# Substitutions in an antibody Fv directed at a CARDB domain-containing protein

The starting Fv covered a largely acidic surface of loops and strands on a CARDB domain-containing protein from Pseudomonadota. Everything said here about binding, structures and outcomes alike, derives from computational prediction rather than measurement.

Target sequence: MASGRLGTAAPPADTDTTVYTVPADTVATLNVAVVNRGDDAATVRVAVTPDAAPADADWIEYDVVIPAGGGVLERSGIVAGPGERVIVRDDAGTCTYRIHGFEGSA

Starting design: VH: EVQLVESGGGLVQPGGSLRLSCAASGFTLSGYLMHWVRQAPGKGLEWVAYILPEYSITYYADSVKGRFTISADTSKNTAYLQMNSLRAEDTAVYYCARDLHKIGSPLSGTDAFGYWGQGTLVTVSS VL: DIQMTQSPSSLSASVGDRVTITCRASQSTSTPLAWYQQKPGKAPKLLIYSDSKLQSGVPSRFSGSRSGTDFTLTISSLQPEDFATYYCQQKYAKRYTFGQGTKVEIK

Predicted structure:
């Protein structure tokens, strides 16, 4: 069972990116931390989904505006079950995402 | 009914300035990306700029950056395009457009221009 | 930089024909694609958004699809009112890009 850093990414613009997939027989309690490193405001999406791509109901953040110059976002207390993916995206291509938390038996 | 009505087009000399207006009705402007899109005579569509009035966020095409300023007055439900240092290649019909859905909606990721005004002609000529 | 290349640039077809217009994006992204119809002297009108969803009031003879970086607008049975220029549009990294347009002429 892992604890601490579960995944990180700095994706290009407008690219849905899986940062973390919950292992089989595992439940994760996790946080998503985001920083905008760029000179333009970014719109950020975060999904937790059992599927390869998010359905409309899987988004927990959808085009949330994060200011330029080190603007931040954090969502905590996310519980995800086996095989669920944390998928992220921003329009600017200037955000860093970190998934951290704890994995336990399902 | 969503409506967008552009005004302020006309004939202007190179190096001159012009301000376009886009009067919106049937929705509150502040929560939507508002765009200007232009079309030179006989040519295709070219995106110019957008504003998200709620956050005062703007973004510009490289061809107009530094010369054009998009703005909004939410009390008048109106967007504007201030065009300075005009060039012959800026000659076009200018359309105001709104994103199909409000930003922050589960439907907002369509990136499509759902509503358009009738356009206003800007002619830059000696 | 995303470029949208439409083909063909023009076509002639008869009423009742099946018409297909293609846009190719210069690189793969997860962004949705929209299709617009523009008649002479008029503003563009949204037909298709999110690759394949019909805008309200658009006839069901219009359809859209995606395969990789290739996007297709299909008119299943061309009508006289479909004589127009068609544009695709995509957004990438805050920039909006249109294809160069496809003029559909009635034979």
């Amino acid at each position: 069972m892992a604890s601490g850093r579960l995944g990180t990414a700095a994706p290009p613009a407008d690219t849905d990116t899986t940062v973390y997939t919950v292992p089989a027989d595992t439940v994760a309690t996790l946080n998503v931390a985001v920083v905008n490193r760029g000179d333009d405001a970014a719109t950020v999406r975060v999904a937790v989904t059992p599927d390869a791509a998010p359905a409309d109901a899987d988004w927990i953040e959808y085009d949330v505006v994060i200011p330029a110059g080190g603007g931040v976002l954090e969502r905590s207390g996310i519980v995800a079950g086996p095989g669920e993916r944390v998928i992220v995206r921003d329009d600017a291509g200037t955000c860093t995402y970190r998934i951290h938390g704890f994995e336990g038996s399902a | 009914e969503v409506q967008l009505v552009e005004s302020g087009g006309g004939l202007v000399q190179p190096g001159g300035s012009l301000r376009l207006s886009c009067a919106a009705s049937g929705f509150t402007l502040s929560g939507y990306l508002m765009h200007w899109v232009r079309q030179a005579p006989g040519k295709g569509l070219e995106w110019v700029a957008y504003i998200l009035p709620e956050y005062s966020i703007t973004y510009y095409a490289d061809s107009v950056k530094g010369r054009f300023t998009i703005s909004a007055d939410t009390s008048k439900n109106t967007a504007y395009l201030q065009m300075n240092s005009l060039r012959a290649e800026d000659t076009a019909v200018y359309y105001c457009a709104r994103d199909l859905h409000k930003i922050g909606s589960p439907l907002s990721g369509t990136d499509a221009f759902g509503y358009w005004g009738q356009g206003t002609l800007v002619t830059v000529s000696s | 930089d995303i470029q949208m290349t439409q083909s063909p640039s023009s076509l002639s077809a008869s009423v009742g024909d099946r018409v297909t217009i293609t846009c190719r994006a210069s690189q793969s992204t997860s962004t949705p694609l929209a299709w617009y119809q523009q008649k002479p002297g008029k503003a563009p009108k949204l037909l298709i958004y999110s690759d394949s969803k019909l805008q309200s009031g658009v006839p069901s003879r219009f359809s859209g699809s995606r395969s990789g970086t290739d996007f297709t607008l299909t008119i299943s049975s061309l009508q006289p009112e479909d004589f127009a220029t068609y544009y695709c549009q995509q957004k990438y990294a805050k920039r909006y890009t249109f294809g160069q347009g496809t003029k559909v002429e009635i034979k």

Binder residues are marked HC (heavy chain) or LC (light chain), and unmarked residues belong to the target. Numbering runs sequentially along each chain. Each mutant was built from and compared with the working design, the best obtained up to that point.

## LC T29→S

LC T29, in CDR-L1, had no consistent contact with the target. Predicted binding after LC T29→S was essentially unchanged, and the starting design was kept. The serine grazed D14 and LC S30 gained a hydrogen bond to the D16 backbone, but these peripheral contacts apparently added little.

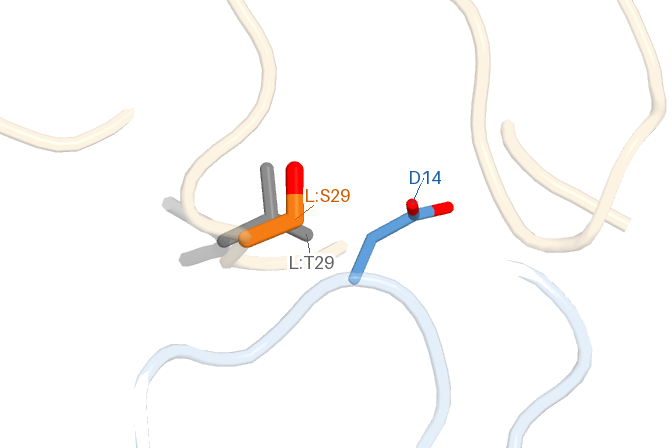
LC T29→S is shown with D14, with the old side chain in gray, the new one in orange and target residues in blue. Only one of the repeated predictions is pictured each time, with dashes for its possible hydrogen bonds; some don't hold up in repeat predictions, and the text doesn't count them.

## LC S30→H

LC S30, also in CDR-L1, lightly brushed D14, T15, D16 and R89. Modelled binding was about the same with histidine, which was not retained. The larger ring made only glancing contact with D14, T15 and R89. Elsewhere, HC G109 lost its backbone hydrogen bond to Y62 at no evident cost.

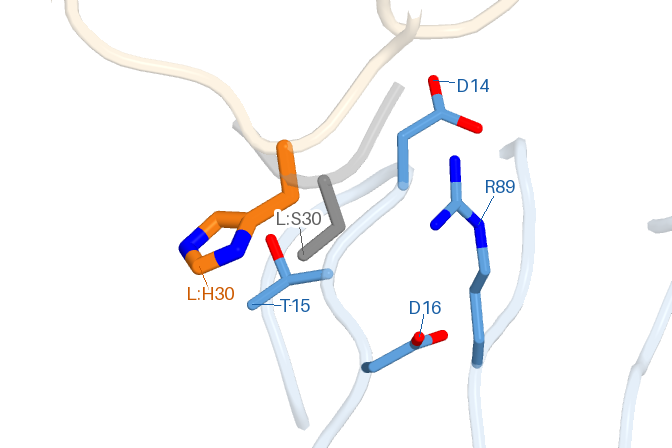
LC S30→H is shown with D14, T15, D16 and R89.

## LC Y92→I

LC Y92, in CDR-L3, lay against the loop residues A13 and D14. Isoleucine was predicted to destabilize the complex and was rejected. The mutant could not be placed reliably on the target; a branched aliphatic group may have been a poor replacement for the flat ring.

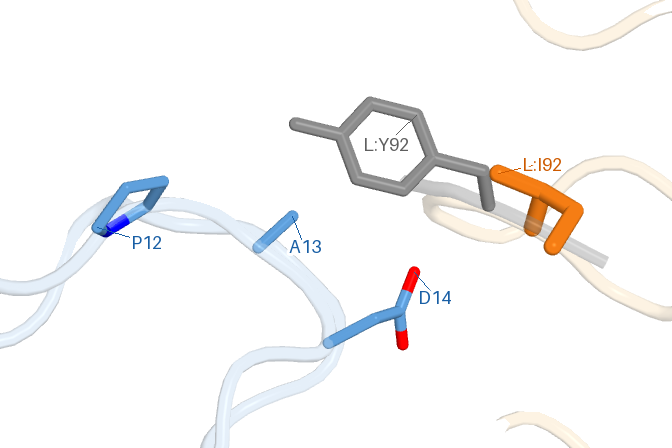
LC Y92→I is shown with P12, A13 and D14.

## HC G109→D

HC G109, in CDR-H3, hydrogen-bonded to Y62 through its backbone. The computed verdict on aspartate was roughly unchanged binding, so glycine stayed. A salt bridge to R45 replaced the hydrogen bond, and HC P106 settled against W59. The gains and the loss may have offset each other.

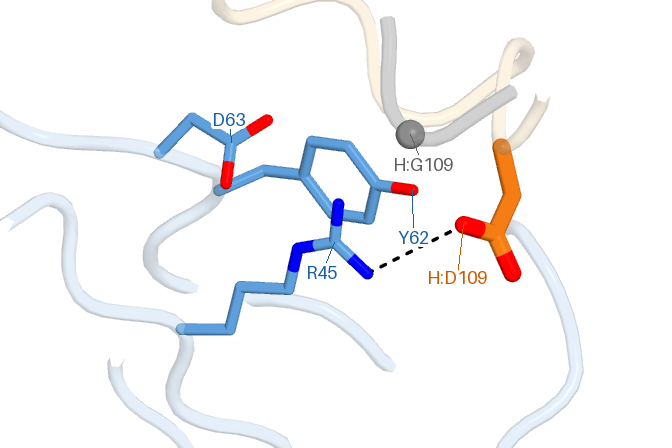
HC G109→D is shown with R45, Y62 and D63.

## LC K91→L

LC K91, in CDR-L3, formed a salt bridge with D14. With leucine there, the Fv was predicted to be a far looser partner, and the mutant was discarded. No dependable binding mode emerged. Removing a positive charge beside an acidic loop was one plausible cause.

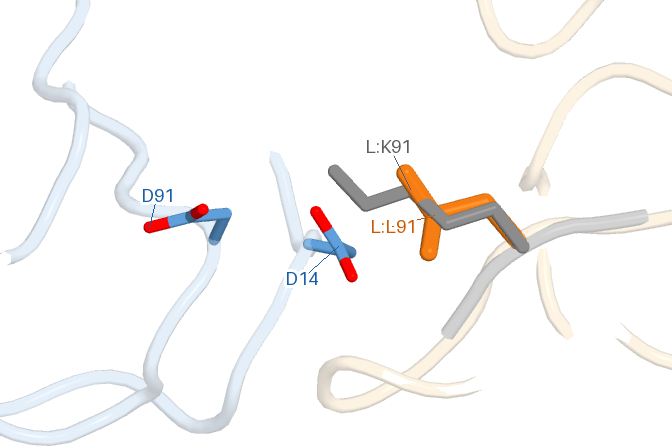
LC K91→L, laid onto the earlier design's pose, is shown with D14 and D91.

## LC T29→K

LC T29, without a stable target contact, was next replaced by lysine. Predicted binding was about the same, and threonine remained. The lysine found no lasting partner, and the HC G109 bond to Y62 again disappeared. As with serine, the position seemed too peripheral to matter.

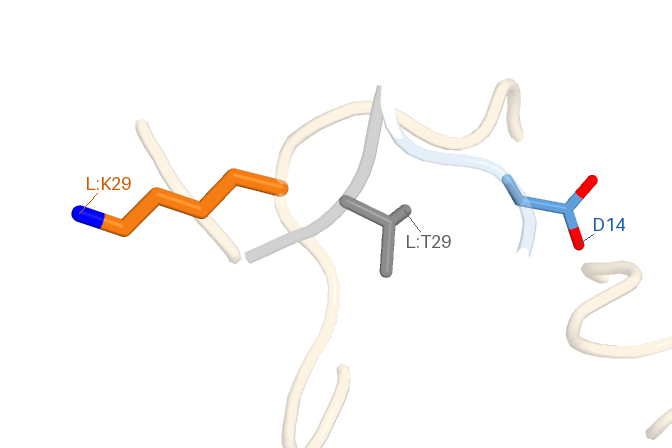
LC T29→K is shown with D14.

## LC Y92→G

This substitution removed the LC Y92 side chain that rested on A13 and D14. Modelled binding was greatly diminished, and the mutant was dropped. Its placement on the target was uncertain. Glycine offers no side chain for packing and may also have loosened CDR-L3, consistent with a larger penalty than for isoleucine.

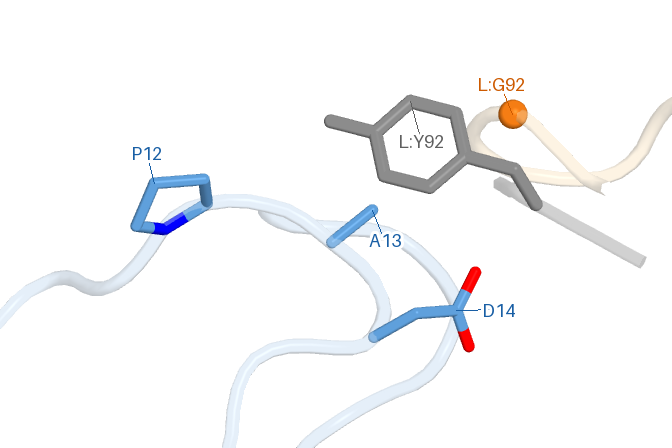
LC Y92→G is shown with P12, A13 and D14.

## LC S30→A and LC A93→P

LC S30 skimmed D14, T15, D16 and R89, while LC A93, in CDR-L3, made a backbone hydrogen bond to D14. Together, the substitutions were predicted to destabilize the complex severely, and neither was kept. No reliable complex was obtained. Proline lacks an amide hydrogen and restricts the backbone, which could have disrupted that bond, although its effect was not isolated.

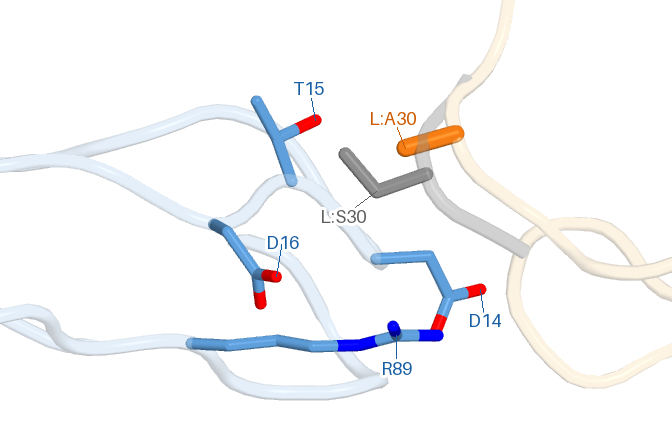
LC S30→A is shown with D14, T15, D16 and R89.

## LC A93→H and LC K94→E

Next to LC A93 and its bond to D14, LC K94 packed against D40, D91 and A92, hydrogen-bonded to the A41 backbone and formed a salt bridge with D91. The computed verdict on the pair was sharply reduced binding, and both were rejected. The binding mode was unresolved. Glutamate would be expected to repel the nearby aspartates, but histidine could also have contributed.

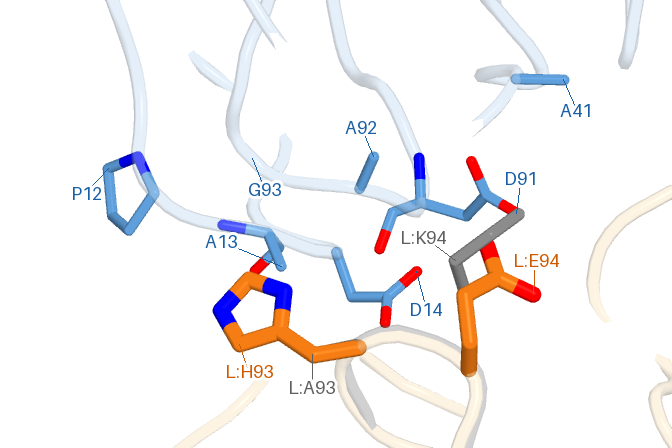
LC K94→E and LC A93→H, laid onto the earlier design's pose, are shown with P12, A13, D14, A41, D91, A92 and G93.

## LC K91→F

LC K91, the salt-bridge partner of D14, was changed to phenylalanine. The Fv was predicted to be a much looser partner, so lysine was retained. The model gave no trustworthy placement. Together with leucine, this suggested that hydrophobic side chains suited the site poorly, whether through lost charge or altered loop shape.

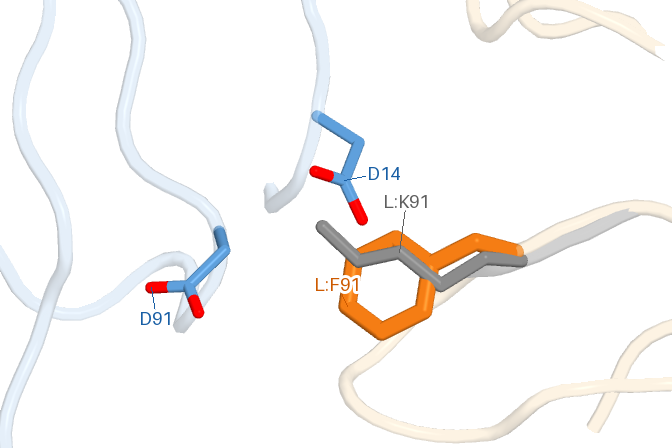
LC K91→F, laid onto the earlier design's pose, is shown with D14 and D91.

## LC Y92→V

Valine replaced the LC Y92 ring that covered A13 and D14. Predicted binding was reduced, and the starting design stood. Again no orientation was well supported. The series suggested that aliphatic groups supplied part of the support that tyrosine gave, and glycine less still.

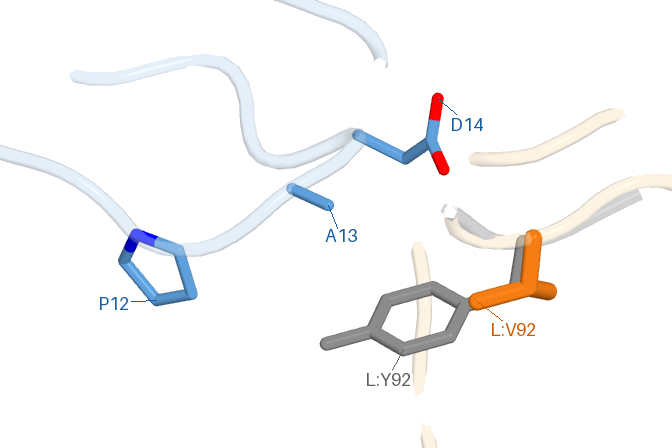
LC Y92→V is shown with P12, A13 and D14.

## LC T31→Q

LC T31, in CDR-L1, packed against D14. Modelled binding was enhanced by glutamine, and this mutant became the working design. Glutamine preserved the packing and added a hydrogen bond to R89. Its longer, neutral side chain probably reached the arginine without bringing charge next to the aspartate.

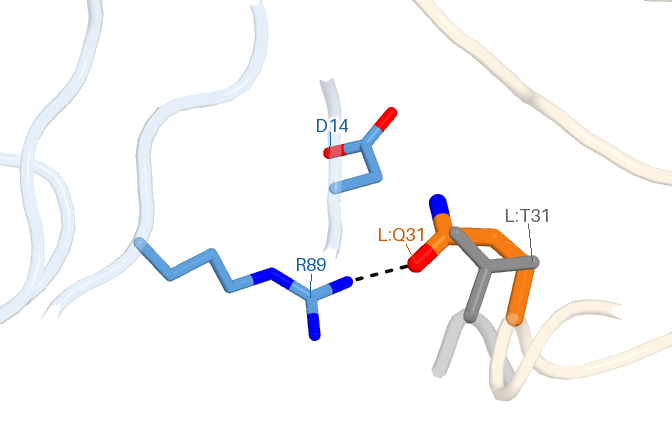
LC T31→Q is shown with D14 and R89.

## HC I103→F

HC I103, in CDR-H3, made only slight contact with the strand residues T43, D63 and V65. Phenylalanine was predicted to stabilize the complex and joined LC Q31 in the working design. The ring packed against the same residues, probably covering the strand surface more fully. The LC K91 salt bridge to D14 was lost, so that bridge alone may not explain the earlier sensitivity of LC K91.

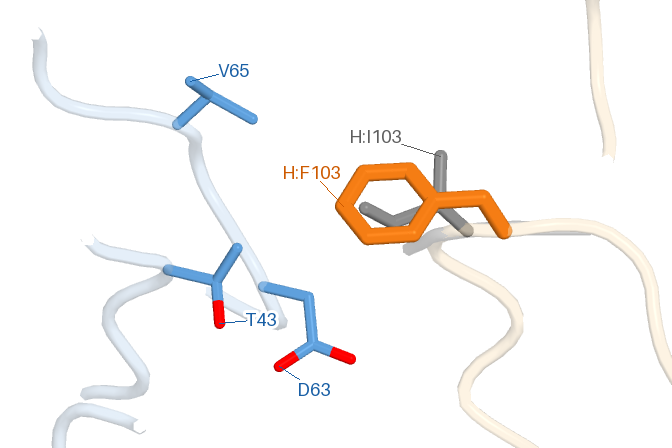
HC I103→F is shown with T43, D63 and V65.

## HC P106→V and HC L107→F

In CDR-H3, HC P106 grazed Y62 and HC L107 had no persistent target contact. The computed verdict was improved binding, and both substitutions were carried forward. HC V106 still only brushed Y62, whereas HC F107 packed against D56, W59 and Y62 and made a backbone hydrogen bond to Y62. Aromatic packing was a likely contributor, but removing proline may have helped the loop adjust, and neither change was tested alone.

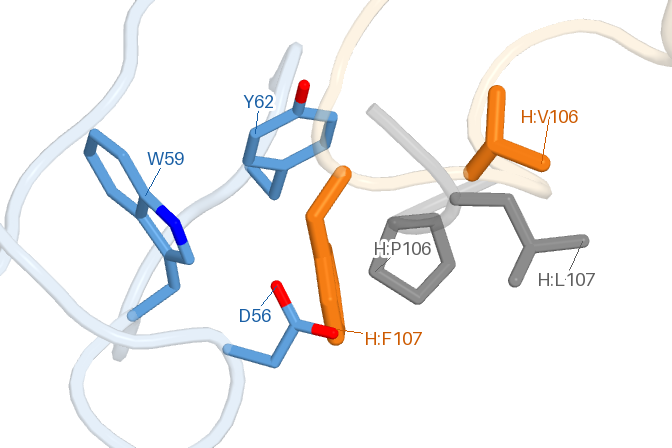
HC L107→F and HC P106→V are shown with D56, W59 and Y62.

## LC Q31→E

LC Q31 lay against D14 and hydrogen-bonded to R89. With glutamate, the Fv was predicted to be a looser partner, and glutamine was kept. LC E31 formed a salt bridge with R89 but still packed on D14, now like charge against like. LC K91 regained its bridge to D14 while approaching the similarly charged R89. HC V106 packed on Y62, but HC F107 lost its contacts with W59 and Y62. Repulsion and these losses probably outweighed the gains.

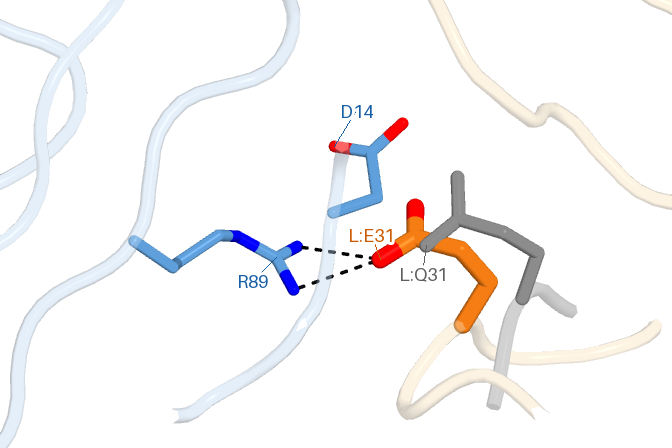
LC Q31→E is shown with D14 and R89.

## LC A93→W

LC A93 contacted D14 through a backbone hydrogen bond. Predicted binding after LC A93→W was greatly reduced, and alanine stayed. No credible docked arrangement was found. The indole probably crowded a closely approaching backbone, an interpretation compatible with the paired mutants carrying proline or histidine here.

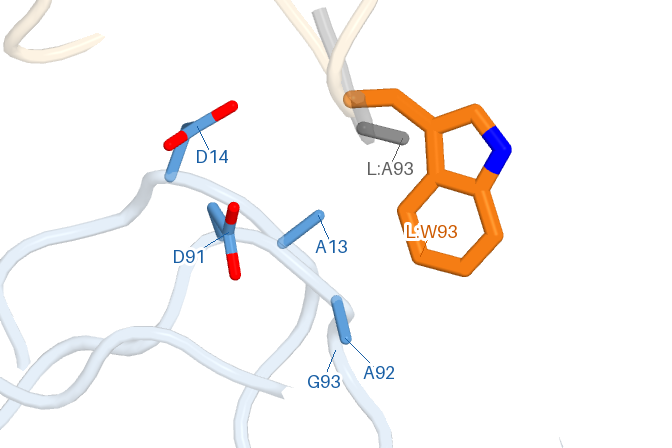
LC A93→W is shown with A13, D14, D91, A92 and G93.

## HC I57→P

HC I57, in CDR-H2, packed against A41 and V65. Modelled binding was strongly diminished by proline, which was not adopted. Proline scarcely reached either residue, and HC F107 lost its hold on W59 and Y62. HC V106 packing on Y62 and a restored LC K91 bridge to D14 did not compensate. Lost hydrophobic contact and a constrained backbone may have shifted the interface.

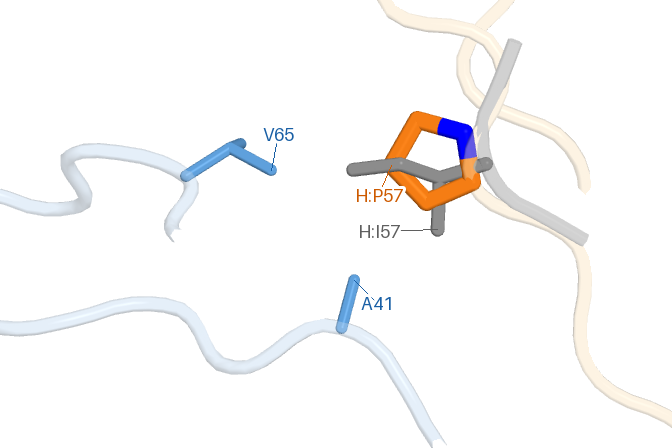
HC I57→P is shown with A41 and V65.

## Final design

The best design combined LC T31→Q, HC I103→F, HC P106→V and HC L107→F. It was predicted to bind far better than the starting Fv, with moderate confidence in the modelled interface.

Final sequence: VH: EVQLVESGGGLVQPGGSLRLSCAASGFTLSGYLMHWVRQAPGKGLEWVAYILPEYSITYYADSVKGRFTISADTSKNTAYLQMNSLRAEDTAVYYCARDLHKFGSVFSGTDAFGYWGQGTLVTVSS VL: DIQMTQSPSSLSASVGDRVTITCRASQSTSQPLAWYQQKPGKAPKLLIYSDSKLQSGVPSRFSGSRSGTDFTLTISSLQPEDFATYYCQQKYAKRYTFGQGTKVEIK

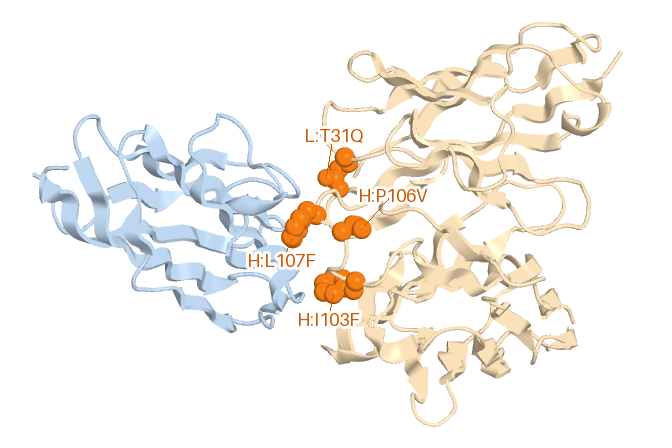
The whole final complex is shown with the target in pale blue, the binder in pale orange and side chains differing from the start as orange spheres.

## What the target favored

On the heavy chain, the predictions favored hydrophobic and aromatic coverage: HC I57 on A41 and V65, HC F103 on T43, D63 and V65, and HC F107, introduced with HC V106, on D56, W59 and Y62. HC Y55 and HC Y59 packed on V65 and D40, respectively, but were never varied.

On the light chain, they favored a neutral hydrogen-bonding side chain at LC 31 between D14 and R89, tyrosine at LC 92 and a small residue at LC 93. Lysine was preferred at LC 91, although its salt bridge was absent from the final model. LC K94 paired with D91, but was replaced only alongside another substitution.

The predictions argued against negative charge beside D14 and probably D91, hydrophobic replacements at LC 91, smaller side chains at LC 92, bulk at LC 93 and proline at HC 57. The single substitutions tried at LC 29, LC 30 and HC 109 made little predicted difference.